A tryptophan on a short helix is the landmark of this binding site, with strands running alongside it and charged side chains scattered nearby. The site belongs to a RimJ/RimL family protein N-acetyltransferase from Butyrivibrio, possibly just one domain of it.

Target sequence: MDIRLFDLDKDFAIIKNWITDERTNMLWCANRIQYPMSKTIFKDFLKEISDKYGDIPYVAVDDADKPAGFYAYSVNEATKEGMLKFVVVDPDKRGKGIAREMLGRVVATALADENVQAVQLNVFSVNEPARKCYQKIGFVEKNVTKEAVNFGDETWDRINMLIKC

Starting binder, 69 residues: MEEIKKQIKGMTAYEALLYVTGNEDHAELYYERLLKFLEENGEEENEESILAFIEEENLDQFLFIAPAV

A model of the two together, with the target as the first chain:
Amino acid sequence: MDIRLFDLDKDFAIIKNWITDERTNMLWCANRIQYPMSKTIFKDFLKEISDKYGDIPYVAVDDADKPAGFYAYSVNEATKEGMLKFVVVDPDKRGKGIAREMLGRVVATALADENVQAVQLNVFSVNEPARKCYQKIGFVEKNVTKEAVNFGDETWDRINMLIKC
Amino acid sequence: MEEIKKQIKGMTAYEALLYVTGNEDHAELYYERLLKFLEENGEEENEESILAFIEEENLDQFLFIAPAV
Repeated sequence: MDIRLFDLDKDFAIIKNWITDERTNMLWCANRIQYPMSKTIFKDFLKEISDKYGDIPYVAVDDADKPAGFYAYSVNEATKEGMLKFVVVDPDKRGKGIAREMLGRVVATALADENVQAVQLNVFSVNEPARKCYQKIGFVEKNVTKEAVNFGDETWDRINMLIKC
Repeated sequence: MEEIKKQIKGMTAYEALLYVTGNEDHAELYYERLLKFLEENGEEENEESILAFIEEENLDQFLFIAPAV
């Protein structure tokens, strides 16, 4: 597994198919990106988060340079924390440790940076597989924002998770 | 920003920062920064100045999600 910069022209058609329904889109990005997403919508969104927050999109690739995972990442100078955003893995490769391998490498690289004291992220309470995955990597639940979003008849809490050096 | 404006109505500045930044360590850090922002701009602490600070510091990014589905 290698990690490289996201390439819109090469990777979009593959990653688009990982967001299979509206519920998955809500779990992934809290509908900050329109479902279904177009190439133009995703391009404009990635430019916005880069310009405003310094986020850089990456892909984890196999030996054939095929995407298996995606994430965005930036370091906040005020908190000295890296933040993982919009993490998604190929649904056909779930349960194969792809997310754990990708995220473990991201965390290891981030915490080797002298300017980074911790890595943080948010996950919705209903996403138990993701919560367990992050806990196995070493993330700890720091806070719960109750009733953060609604999806149909469901109400989801938002959980902030952090890993320190 | 419209979601944040709706959600922080009636909150203190600290409560609003806790809601937006997601934990107490963040809220404490940004509350100190808010006080400096208010002084530098000659503004009073109210909903409008808190929202202006949230926007100036791009704090809405703290609400972003990272599922490993």

Structures and outcomes here are all computed, with a prediction standing in for an assay. Each step changes the binder and compares it with the reference, the best design so far. At the outset, the binder's tail lies along the target's W28, F86 and N122, while its helices meet the target around Y53, E81 and T145.

## Step 1: Y19F, N23D, H26R, D60E

Would the binder be predicted to bind better or worse after Y19F, N23D, H26R and D60E?

Result: Better, and all four carry forward.

In helix 3, histidine's hydrogen bond to the target's E81 becomes an arginine salt bridge. R26 also reaches the target's T79, Q120 and N160. D23 trades a hydrogen bond to N160 for a salt bridge with the target's K142, while F19 and E60 keep their predecessors' contacts. Charge pairing plausibly helps, though no change is tested alone.

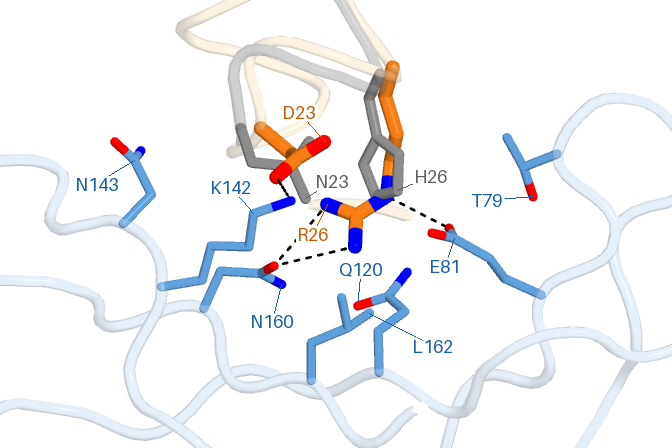
H26R and N23D near the target's E81, K142 and N160, with old side chains gray, new ones orange and target residues blue. Here and below, any dashes link polar atoms that lie close in one sampled model; some don't hold up in repeat predictions, and the text doesn't count them.

## Step 2: V20I, N58G, L63F, V69Q

Does the variant with V20I, N58G, L63F and V69Q represent a predicted improvement?

Result: No, a regression.

Glycine in the loop at 58 loses the hydrogen bond to the target's K52 backbone. At the tail's tip, polar Q69 only grazes the target where valine nestled against R94, P129 and A130. F63 leans on the target's R158, and position 20 still makes no lasting contact. The lost packing may outweigh the gain.

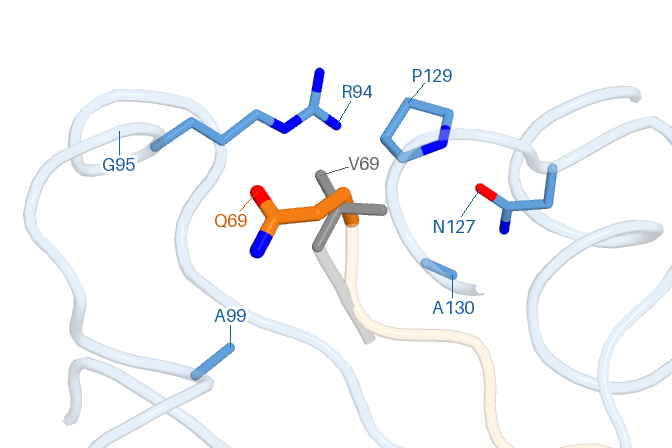
V69Q beside the target's R94, P129 and A130.

## Step 3: P67Y

In what direction, if any, would P67Y in the tail move predicted binding?

Result: Upward. Y67 joins the reference.

Proline rests on the target's L27 and W28. Tyrosine keeps both, extends to T24, V88 and N127, and hydrogen-bonds to R94. Unlike proline, it has a backbone NH to donate, and its backbone now pairs with the target's V87. Fuller packing and backbone pairing probably both contribute.

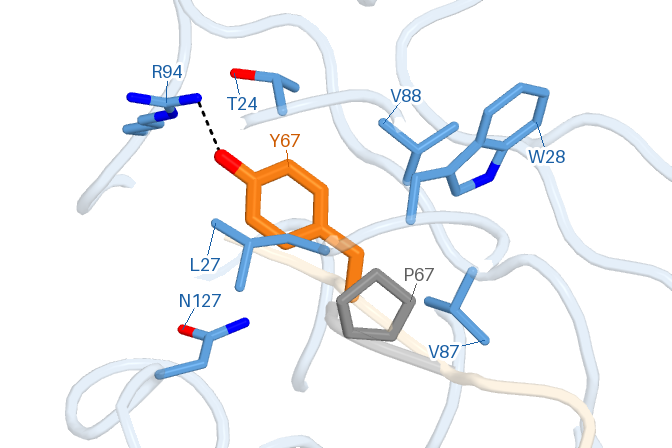
P67Y among the target's L27, W28, V87 and R94.

## Step 4: R26K, Y30L, Y67H, V69I

Should we expect stronger or weaker binding after R26K, Y30L, Y67H and V69I?

Result: Far weaker.

H67 retains the backbone pairing but no longer covers the target's T24 and V88. In helix 3, L30 loses tyrosine's hydrogen bond to the target's N76 and most of its packing. K26 preserves the salt bridge, and I69 adds a backbone bond to the target's V89. Shrinking two tyrosines is a plausible cause.

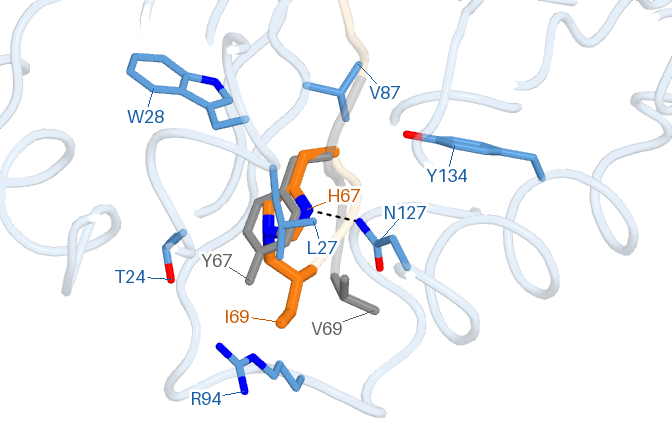
Y67H and V69I with the target's T24, W28 and R94.

## Step 5: L63Y

Is L63Y, in helix 5, an improvement in modelled binding?

Result: No, a large regression.

Leucine only brushes the target's R32, N122 and R158. Tyrosine presses on R158, and the binder's F19 loses its backbone hydrogen bond to that arginine, while other contacts shift. An aromatic ring here may crowd the interface, which would also fit L63F in step 2.

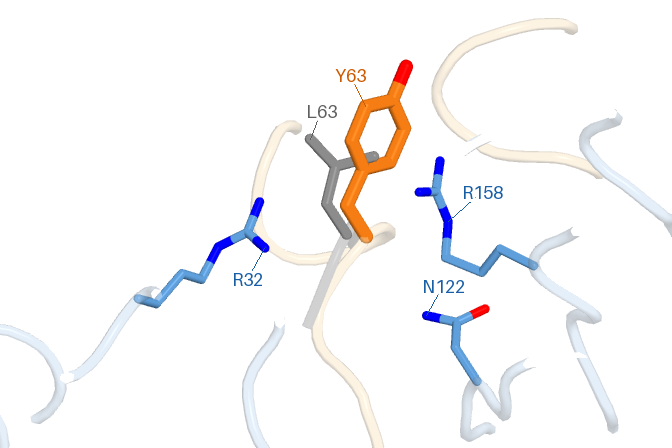
L63Y near the target's R32, N122 and R158.

## Step 6: F19L

Which way, if any, would F19L in helix 2 move predicted binding?

Result: Neither way; it stays about level, so F19 remains.

Phenylalanine lies against the target's T145, and its backbone bonds to R158. The smaller leucine hardly reaches either, suggesting that these contacts contribute little.

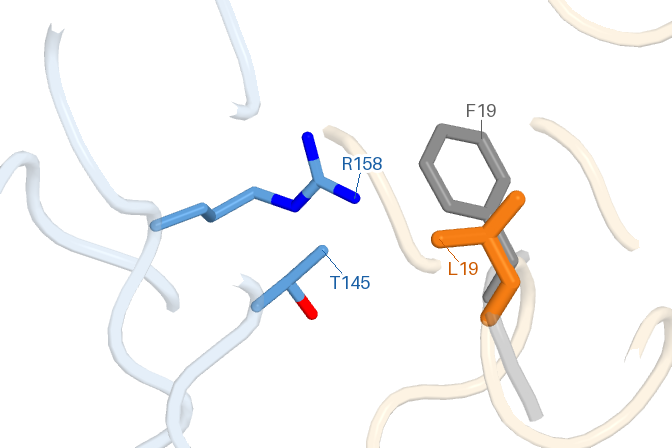
F19L beside the target's T145 and R158.

## Step 7: V69L

Would the binder be expected to bind better or worse after V69L?

Result: Neither, it should be similar. V69 stays.

The terminal valine touches the target's P129 and makes a backbone hydrogen bond to R94. Leucine instead settles against P91 and R94, apparently an even trade.

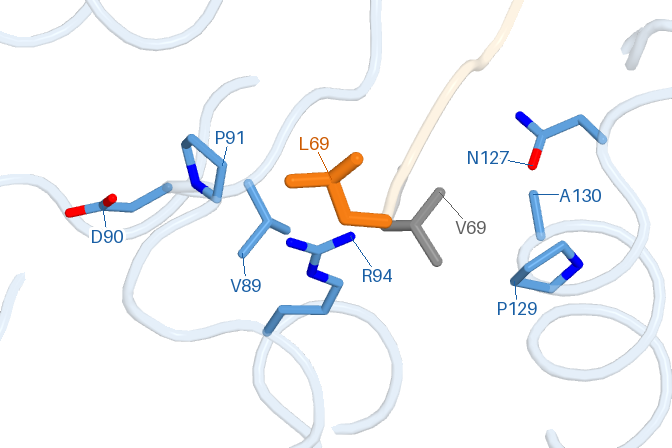
V69L near the target's P91, R94 and P129.

## Step 8: Q7M, N58D, F62W, I65L

Do Q7M, N58D, F62W and I65L together improve predicted binding?

Result: No, they set it far back.

In helix 5, bulky W62 spreads onto the target's T79, E81 and Q120, while the binder's R26 loses packing on E81. In the tail, L65 shifts from the target's W28 and R158 toward N122 and V123. M7 and D58 each forfeit a hydrogen bond to the target's backbone. Crowding is possible, but the effects cannot be separated.

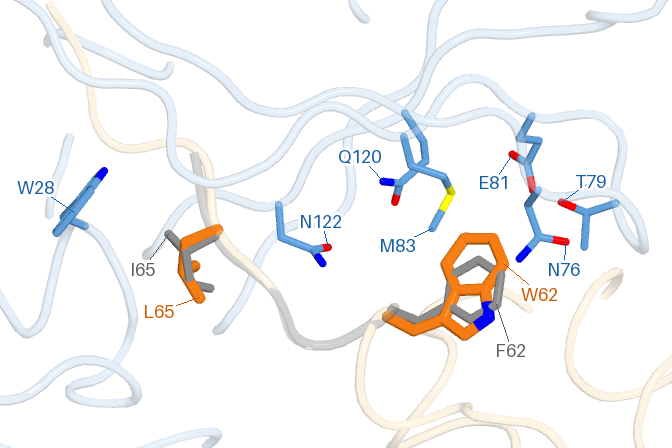
I65L and F62W with the target's W28, E81, M83 and N122.

## Step 9: Q61F

Where would Q61F, in helix 5, take computed binding?

Result: Downward.

Glutamine sits against the target's Y53 and M83 and hydrogen-bonds to K85. Phenylalanine cannot make that bond, and spreads to S74 and N76. Neighbouring binder contacts rearrange, so the ring may be too bulky for this partly polar patch.

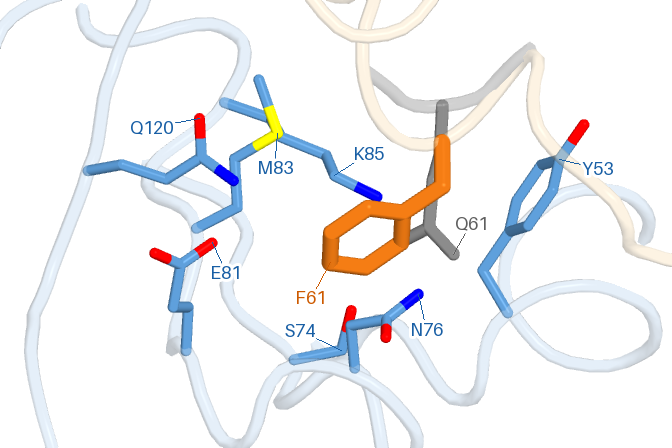
Q61F among the target's Y53, N76, M83 and K85.

## Step 10: F64D

Would predicted binding be better or worse with F64D in the tail?

Result: About the same, and F64 is kept.

Phenylalanine packs among the target's R32, Y53, K85 and F86. Aspartate leaves Y53 but forms salt bridges with R32 and K85, and the backbone bond to N122 survives. Those charge pairs may offset both the lost ring and repulsion from the target's nearby D55.

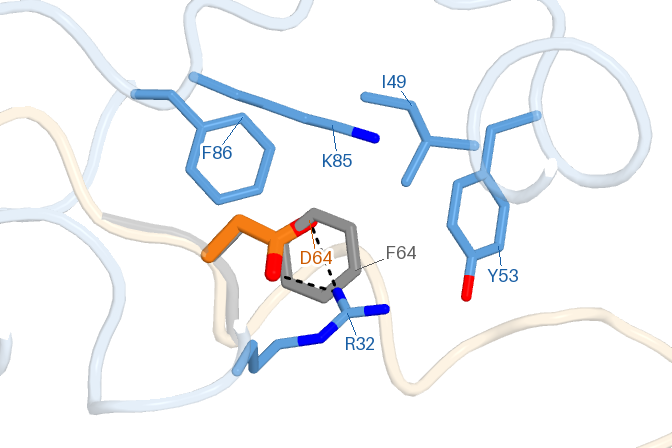
F64D with the target's R32, Y53, K85 and F86.

## Step 11: F19Y

Does restoring the starting tyrosine with F19Y improve modelled binding?

Result: No, it is neither clearly better nor worse. F19 stays.

Either ring rests on the target's T145, though the backbone bond to R158 disappears with tyrosine. This suggests that Y19F contributed little in step 1.

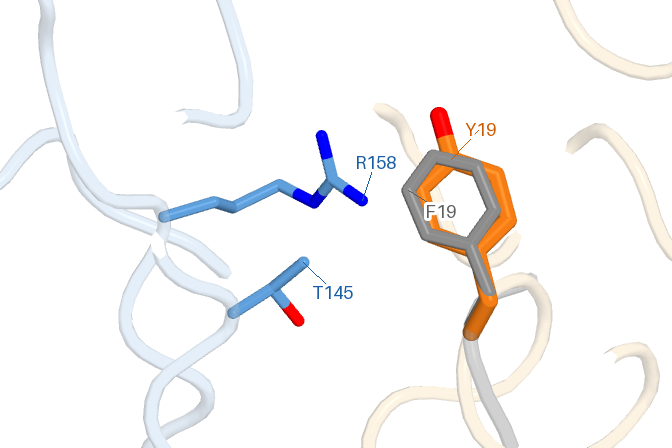
F19Y next to the target's T145 and R158.

## Step 12: Q61L

In what direction would Q61L shift predicted binding?

Result: It essentially stays put, as does the reference.

Leucine packs against the target's Y53 and K85 without glutamine's hydrogen bond. That bond therefore looks dispensable, pointing to size or shape as phenylalanine's problem in step 9.

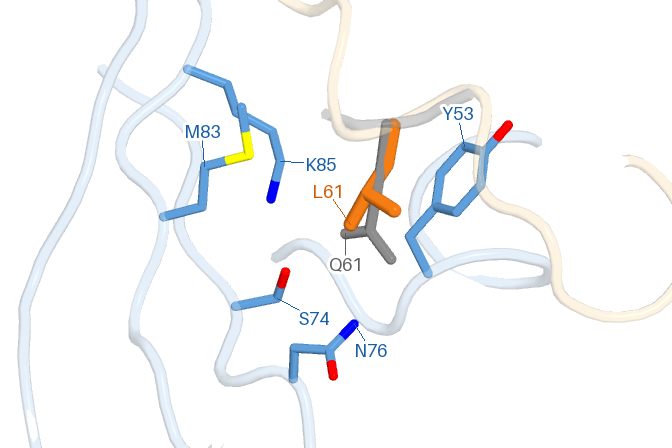
Q61L beside the target's Y53 and K85.

## Step 13: N58D

Would N58D alone be expected to strengthen or weaken binding?

Result: Neither, it should be similar. N58 remains.

Aspartate stays against the target's Y53 but lacks the amide to donate a hydrogen bond to the K52 backbone. The loss appears cheap, so N58D alone is unlikely to explain step 8.

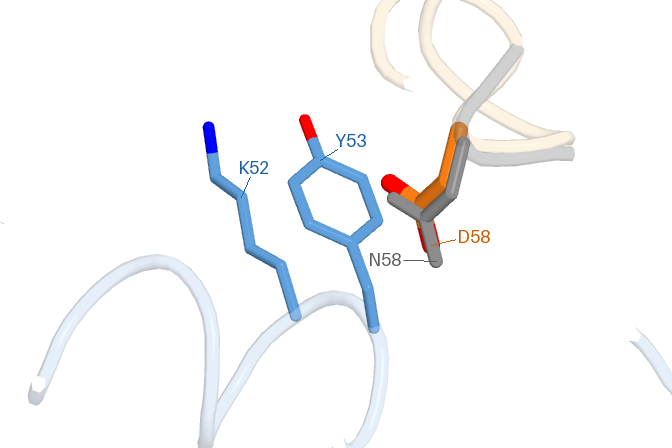
N58D near the target's K52 and Y53.

## Step 14: E60S, F62L, F64L, I65V

Is the combination of E60S, F62L, F64L and I65V a predicted improvement?

Result: No, a steep regression.

Every side chain shrinks. S60 swaps a salt bridge with the target's R32 for a hydrogen bond to Y53. L62 leaves the target's M83, L64 leaves Y53, and V65 exchanges W28 and R158 for C29 and N122. Their backbone bonds persist, so the combined loss of side-chain contact may be responsible.

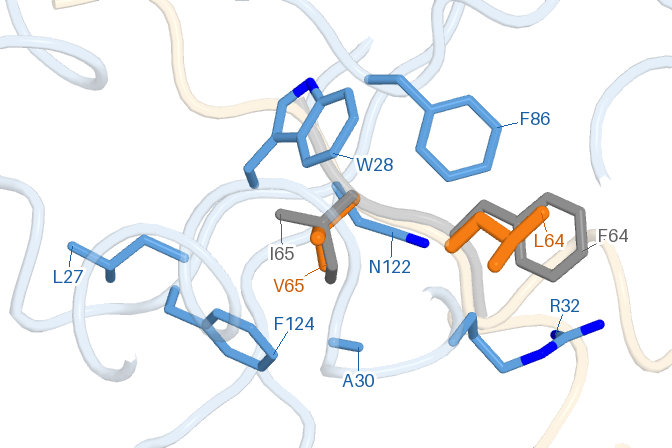
I65V and F64L with the target's W28, R32, F86 and F124.

## Step 15: I65V

Which way would I65V by itself move predicted binding?

Result: Upward, and V65 enters the reference.

Valine gives up the target's W28 for C29 and N122, while keeping F124, R158 and the backbone pairing with F86. The binder's F64 also gains the target's I49. One carbon less may let the tail seat better. Step 14's drop thus probably comes from its other changes or their combination.

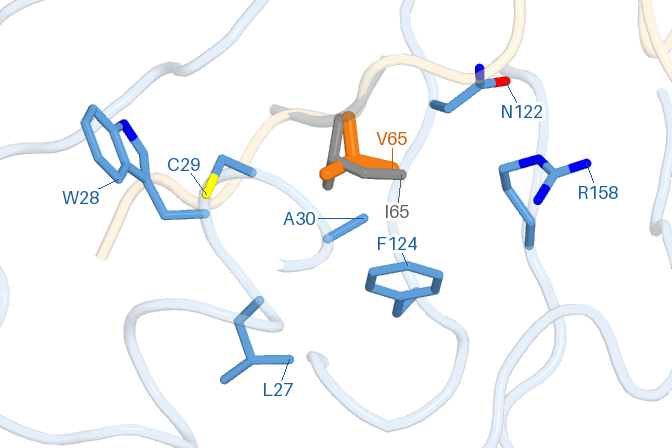
I65V among the target's W28, C29, N122 and F124.

## Step 16: Q7E, F19D, G22E, N58S

Would modelled binding be better or worse after Q7E, F19D, G22E and N58S?

Result: Much worse.

E7 and D19 lose steady contact with the target, although E22 gains a salt bridge with its R158 and S58 preserves asparagine's contacts. Adding acids near the binder's D23 and D25 may cause repulsion, and loop position 22 may need glycine's flexibility. The contacts alone do not settle it.

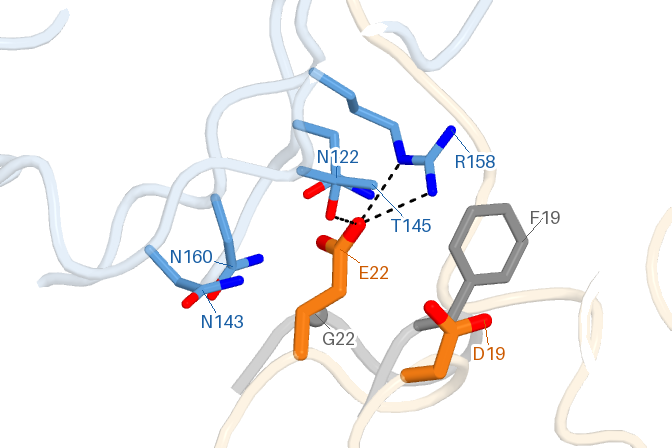
G22E and F19D near the target's N143, T145 and R158.

## Step 17: R26F, L29I, N58K, V65I

Does the variant with R26F, L29I, N58K and V65I improve predicted binding?

Result: No, it falls far behind.

F26 still touches the target's E81 but cannot form the salt bridge or the hydrogen bond to N160. I29 loses the target's A78, and K58 loses the bond to K52. V65I undoes step 15's gain, and the missing charge pair probably adds to the cost.

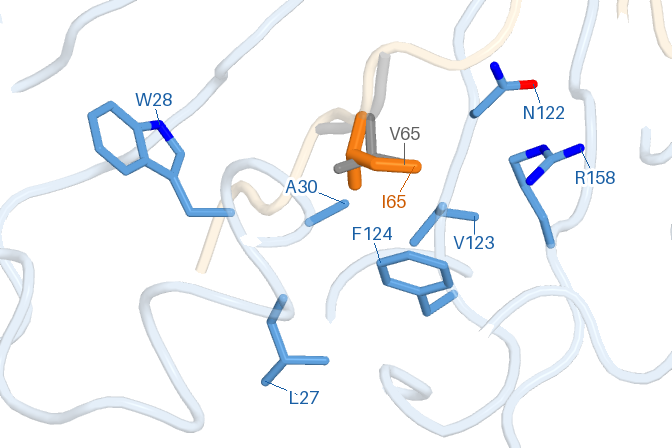
V65I with the target's W28, F124 and R158.

## What this target wants

The best design comes from step 15 and carries Y19F, N23D, H26R, D60E, I65V and P67Y. It is predicted to bind far better than the start, with a confidently modelled interface.

Final sequence: MEEIKKQIKGMTAYEALLFVTGDEDRAELYYERLLKFLEENGEEENEESILAFIEEENLEQFLFVAYAV

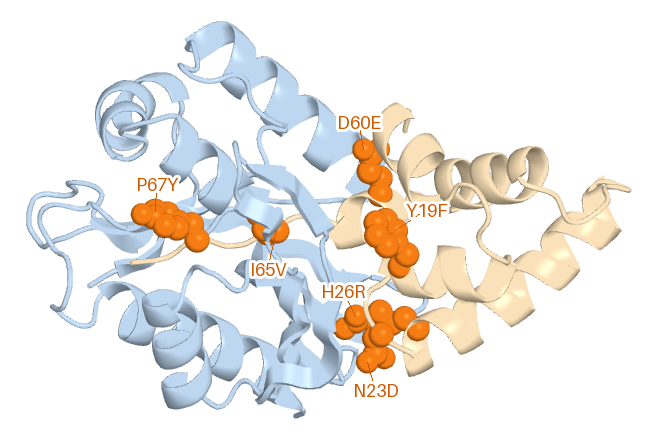
The final complex, with the target pale blue, the binder pale orange and side chains that differ from the start as orange spheres.

The predictions favor a tail whose backbone pairs with the target's F86, V87 and N122. The clearest side-chain preferences are tyrosine at binder position 67, covering the target's L27, W28 and V88, and compact valine at 65, against its C29 and F124.

With evidence only from grouped changes, they also favor arginine at 26 facing the target's E81, tyrosine at 30 reaching its N76, and glutamate at 60 near its R32. There is more freedom at binder positions 19 (phenylalanine, tyrosine or leucine), 58 (asparagine or aspartate), 61 (glutamine or leucine), 64 (phenylalanine or aspartate) and 69 (valine or leucine).

The predictions disfavor aromatic rings at 61 and 63, even though these touch more of the target. More tentatively, they argue against piling up acids around 19 and 22, or shrinking 60, 62 and 64 together.